# A helical minibinder against a DUF5082 protein

The target is a DUF5082 domain-containing protein from Pseudobutyrivibrio sp. YE44: MSEKSDLYDRINQCNSEIATIKTDISSMDGEITICNMKLTSITSYKTDNENYDMSVGDTWRRQLCNMAIVKQKVANQTYSDSITSCEGLITDLQNCISNAWKMVRDLEDEIRRCQDRIAQIEAEEAEAARRAAEAAASAGA

The starting binder has 63 residues: MFKVFDDHLEKLIKAKKILLEYFEEMSDDDDDDLSEEDKKYIEMLKKSIETLEDLIERAKKMQ

The site is a long, mostly helical surface. The binder's first helix runs along the target from Leu89 past Tyr79 to a loop bearing Trp60, while its second returns past target Tyr52, Tyr45 and Lys38 to Glu31. All structures and binding outcomes here are model predictions, not measurements. Each mutant is compared with the parent sequence, meaning the best design up to that point.

## The second helix and the edges of the site

With Y41V+M44Y, predicted affinity decreases. In the parent sequence, binder Tyr41 hydrogen-bonds to target Asn49 and rests against Tyr52, while binder Met44 lies across target Tyr45, Asp48 and Asn49. Valine cannot make that bond, and a rigid ring may fit poorly where methionine bends. The mutant has no reliable placement, however, and either substitution could be responsible.

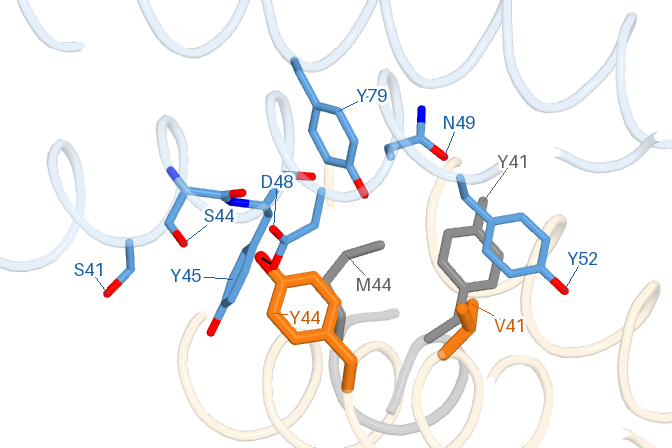
Y41V+M44Y near target Tyr45, Asn49 and Tyr52, with old side chains in gray, new ones in orange and target residues in blue. These views use one predicted model apiece and draw its polar contacts as dashes; only those that persist from model to model count as bonds in the text.

I18A+L55H weakens the modelled interaction. Binder Ile18 normally touches target Lys71, and binder Leu55 meets target Lys38 and Ile42. Lysine's long stem offers a nonpolar surface, so both substitutions plausibly sacrifice hydrophobic contact, though the new pose is too uncertain to confirm it.

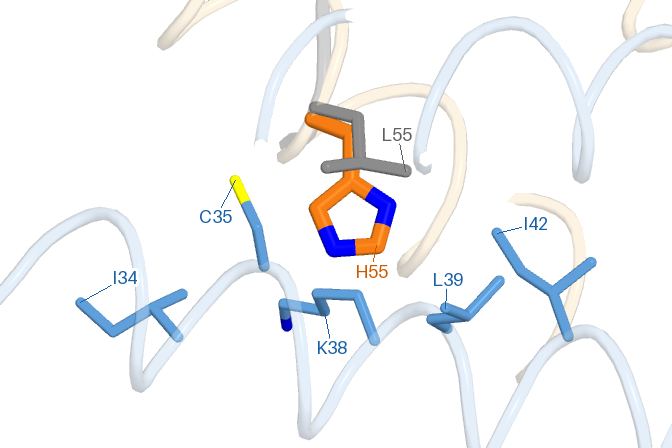
L55H overlaid on the parent pose, near target Lys38 and Ile42.

The predicted effect of D38I+K47Q is negative. Isoleucine cannot reproduce the hydrogen bond from binder Asp38 to target Tyr52, and glutamine offers less hydrocarbon than binder Lys47 lays against target Tyr45. Without a dependable pose, both explanations remain tentative.

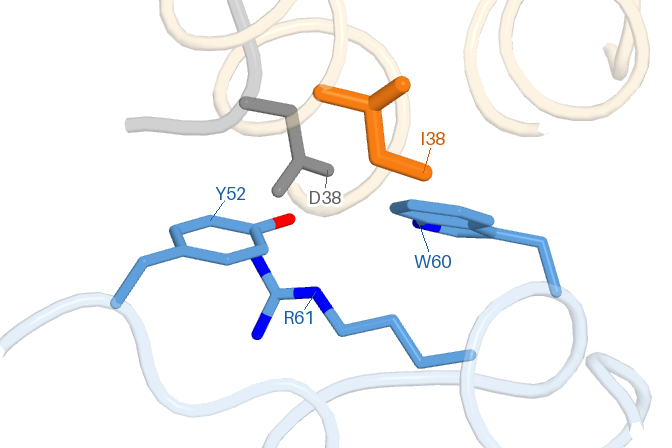
D38I overlaid on the parent pose, near target Tyr52, Trp60 and Arg61.

S35N+L55N gives a predicted loss. Binder Ser35 is a loop residue with no lasting target contact, so suspicion falls on the polar amide replacing Leu55 beside target Ile42. That is only an inference, since the model cannot place this mutant with confidence.

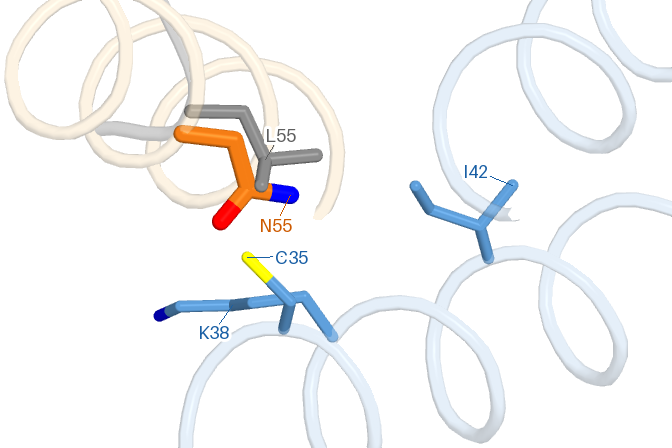
L55N overlaid on the parent pose, near target Cys35, Lys38 and Ile42.

For S35R+D38N, the modelled interaction gets weaker, and the pose is again unresolved. Asparagine could in principle keep binder Asp38's hydrogen bond to target Tyr52. Both substitutions at 38 remove a negative charge, which may matter, but neither is tested alone.

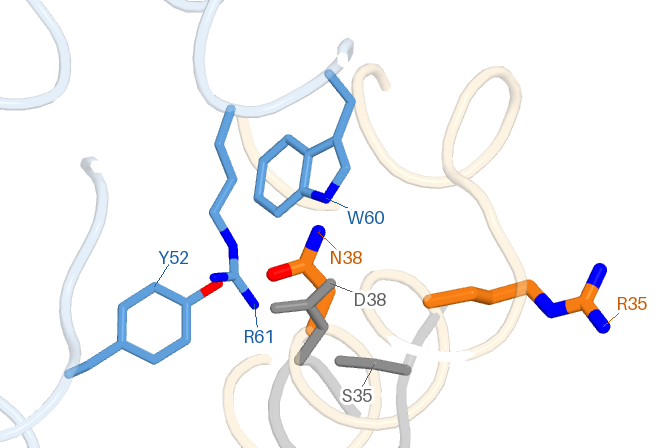
S35R+D38N overlaid on the parent pose, near target Tyr52, Trp60 and Arg61.

## The first helix and its neighbours

L19Q lowers predicted affinity. Binder Leu19 sits against target Ala68 and Lys71, and this single substitution leaves the model unsure how the binder docks. A polar amide is probably a poor replacement for leucine's hydrophobic bulk here.

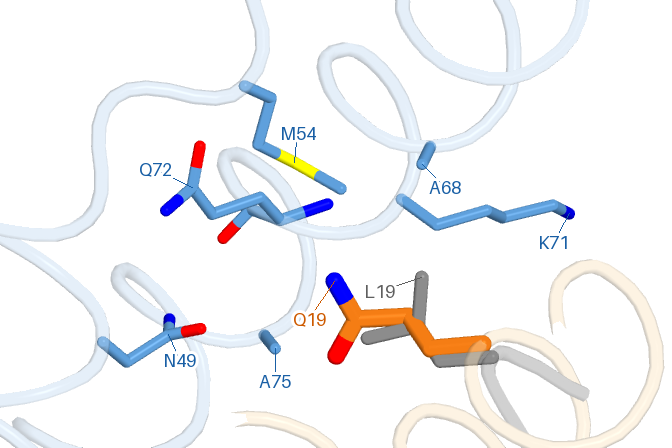
L19Q near target Ala68, Lys71 and Ala75.

L12A+L34F brings a predicted gain and becomes the parent sequence. Binder Leu12 spans target Ala75, Thr78 and Tyr79, whereas alanine touches only Thr78. In the binder's loop, Phe34 reaches target Thr59, where leucine had no steady partner. Binder Ser48 now meets target Tyr79, and binder Lys16 switches its hydrogen bond from target Tyr79 to Thr78. The smaller residue may let the helices settle, or the new ring may anchor the loop; the pair cannot distinguish these.

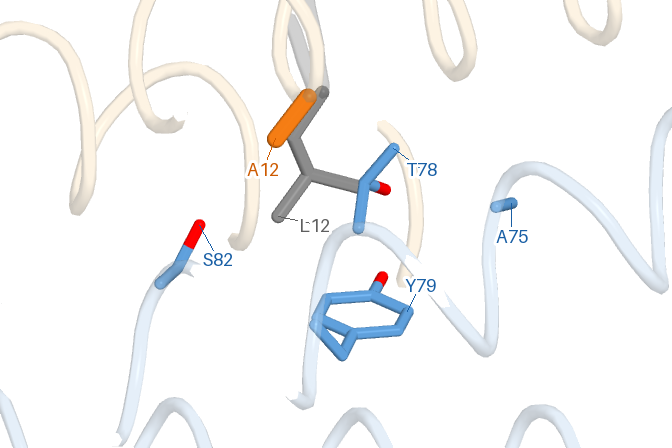
L12A near target Ala75, Thr78 and Tyr79.

With F5Y, the modelled interaction gets stronger, and this substitution is also kept. Binder Phe5 has no persistent contact in the current parent, but tyrosine settles against target Leu89, and binder Phe2 reaches target Cys96. Tyrosine's hydroxyl may suit a partly exposed position while its ring still covers hydrophobic surface. The gain comes despite lost contacts along the helix, including binder His8's hydrogen bond to target Ser85.

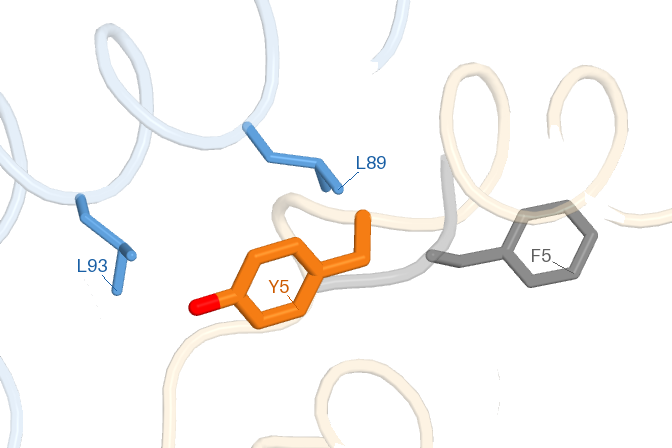
F5Y near target Leu89 and Leu93, with the old binder overlaid on the new pose.

L19V+R58G produces a large predicted loss. Binder Leu19, which in this parent lies against target Ala75, Thr78 and Tyr79, gives way to a valine touching Lys71. Binder Arg58 forms a salt bridge with target Glu31 and leans on Ile34, while glycine only grazes Glu31. Both replacements are smaller and less favorable in a helix, so lost contacts and a less stable fold could each contribute.

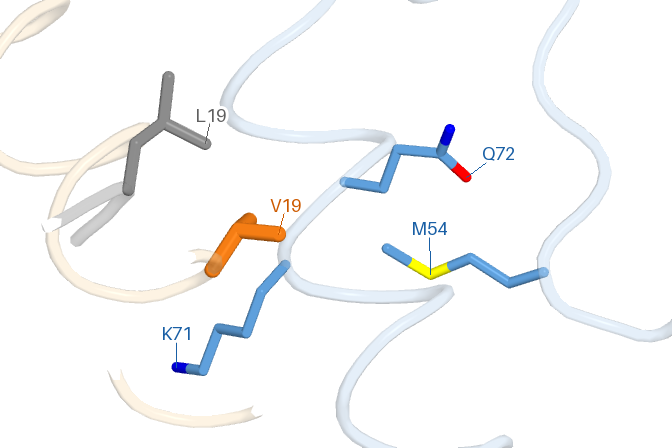
L19V near target Met54, Lys71 and Gln72, with the old binder overlaid on the new pose.

Predicted affinity increases with K16D+Y22M, and both are carried forward. Binder Lys16 has by now no stable partner, whereas aspartate touches target Tyr79 and hydrogen-bonds to it, a natural pairing of carboxylate and hydroxyl. Binder Tyr22 lies by target Lys71 and Ala75; the flexible methionine instead fits against Trp60, Met67 and Ala68, a largely nonpolar patch. Binder His8 also regains its bond to target Ser85. Either substitution, or both, may drive the gain.

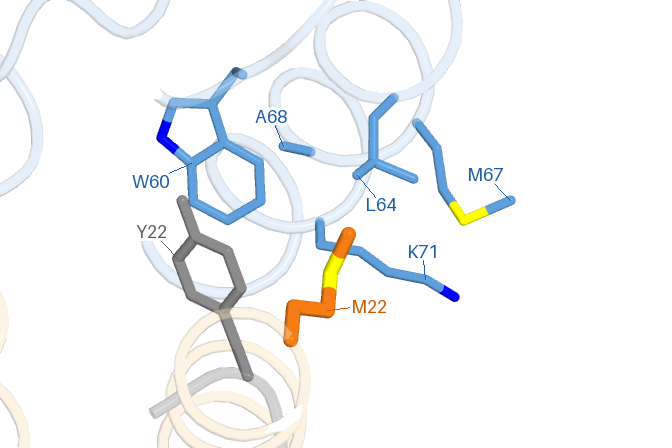
Y22M near target Trp60, Met67 and Ala68, with the old binder overlaid on the new pose.

## Polar contacts and hydrophobic packing across both helices

L9T+T51V has a negative predicted effect. Binder Thr9 hydrogen-bonds to target Ser82, which leucine simply rested against. Binder Val51 keeps threonine's contacts with target Lys38, Ile42 and Tyr45 but cannot hydrogen-bond to Tyr45. Binder Tyr5 also loses the hydrogen bonds it makes in this parent to target Asp92 and the Gly88 backbone. The new bond apparently fails to repay these losses.

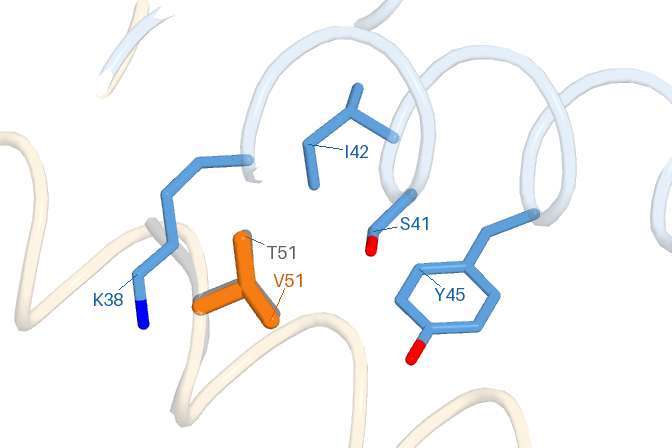
T51V near target Lys38, Ile42 and Tyr45.

H8R+M26I leaves predicted affinity about the same, so the parent sequence stays. Binder Arg8 keeps histidine's contact with target Asp81 but not its bond to Ser85. Binder Ile26 retains methionine's contacts with target Thr59 and Trp60 while losing Leu64. Neither lost contact appears essential.

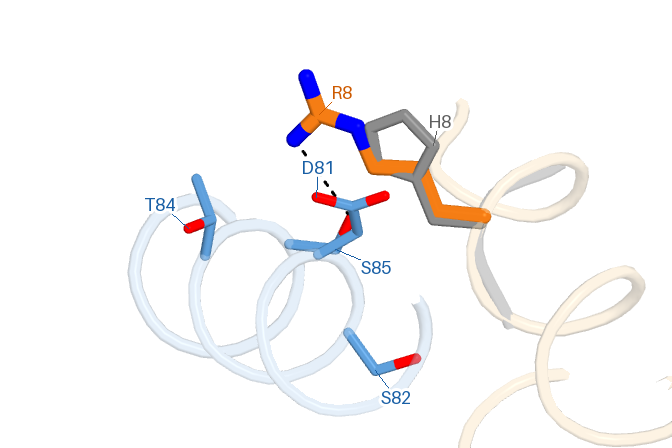
H8R near target Asp81 and Ser85.

M26I+A59M is likewise neutral in the prediction and is not kept. Binder Ile26 again gives up target Leu64, while binder Met59 lies against target Leu89, which alanine hardly reached. The hydrogen bonds from binder His8 to target Ser85 and binder Ser48 to target Tyr79 disappear, perhaps offsetting the added contact.

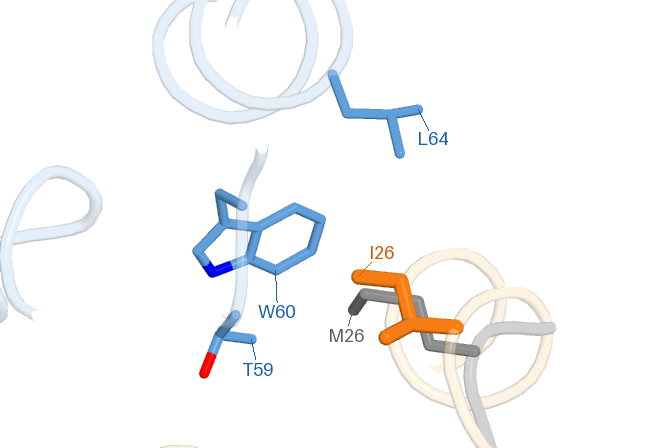
M26I near target Thr59, Trp60 and Leu64.

With L55D, the modelled interaction gets much weaker. Binder Leu55 here touches target Lys38 and Cys86. Aspartate forms a salt bridge with Lys38, yet the pose shifts and binder Tyr5 loses its hold on target Ser85 and Gly88. Together with the histidine and asparagine mutants, this suggests that position 55 needs a hydrophobic side chain, even with a positive charge next door.

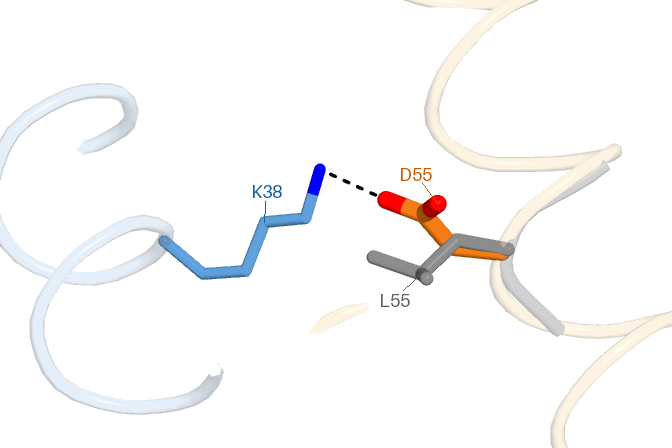
L55D near target Lys38, with the old binder overlaid on the new pose.

H8R alone makes no appreciable difference to predicted affinity and is not retained. Binder Arg8 again touches target Asp81 without forming a salt bridge, and the bond to target Ser85 is lost. In isolation, then, that bond seems dispensable.

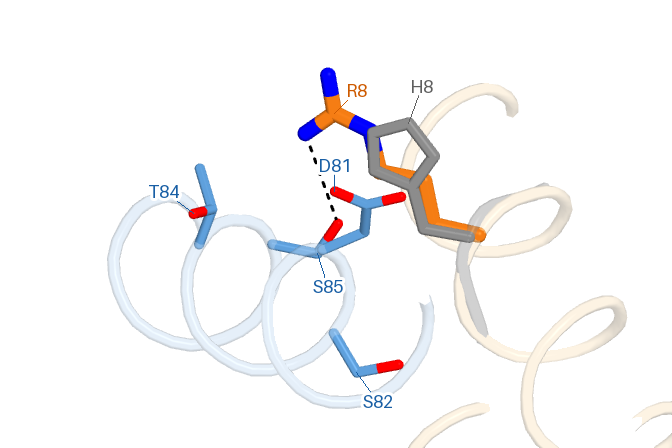
H8R near target Asp81, Ser82 and Ser85.

For H8R+D28E, the modelled interaction is essentially unchanged, and the parent sequence stands. Binder Arg8 behaves as before, and neither acid at binder position 28 engages the target steadily. Binder Tyr5 loses contact with target Leu89 and its bond to the Gly88 backbone; the contacts do not explain why this costs so little.

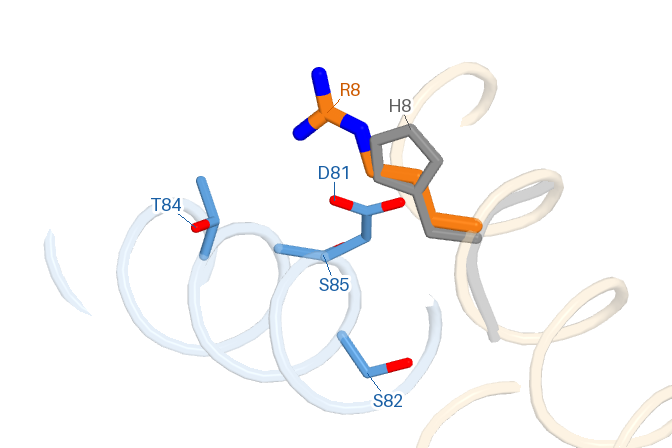
H8R near target Asp81, Thr84 and Ser85.

## The whole interface

The best design carries F5Y+L12A+K16D+Y22M+L34F. It has a confidently modelled interface and a large predicted gain over the start.

Its sequence is: MFKVYDDHLEKAIKADKILLEMFEEMSDDDDDDFSEEDKKYIEMLKKSIETLEDLIERAKKMQ

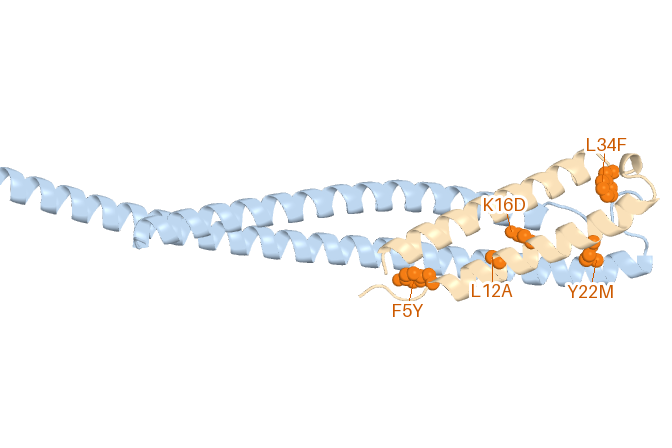
The final complex, with the target in pale blue, the binder in pale orange and side chains that differ from the start as orange spheres.

The predictions favor a binder with hydrophobic anchors spread along the site and polar contacts between them. The clearest preferences, each supported by a single substitution, are binder Tyr5 by target Gly88, Leu89 and Asp92, binder Leu19 by target Lys71, and binder Leu55 by target Lys38 and Cys86. Paired substitutions support a small residue at binder position 12 with an aromatic at 34, facing target Thr78 and Thr59 respectively. They also support aspartate at 16 with methionine at 22, facing target Tyr79 and the Trp60 patch.

On the second helix, the predictions favor keeping the binder's polar partners, though each is tested only in combination: Asp38 for target Tyr52, Tyr41 for target Asn49, Thr51 for target Tyr45 and Arg58 for target Glu31. Binder positions 8, 26, 28 and 59 tolerate the replacements tried. What they disfavor is a polar residue at binder position 19 or 55, even when, as at 55, it brings a new salt bridge.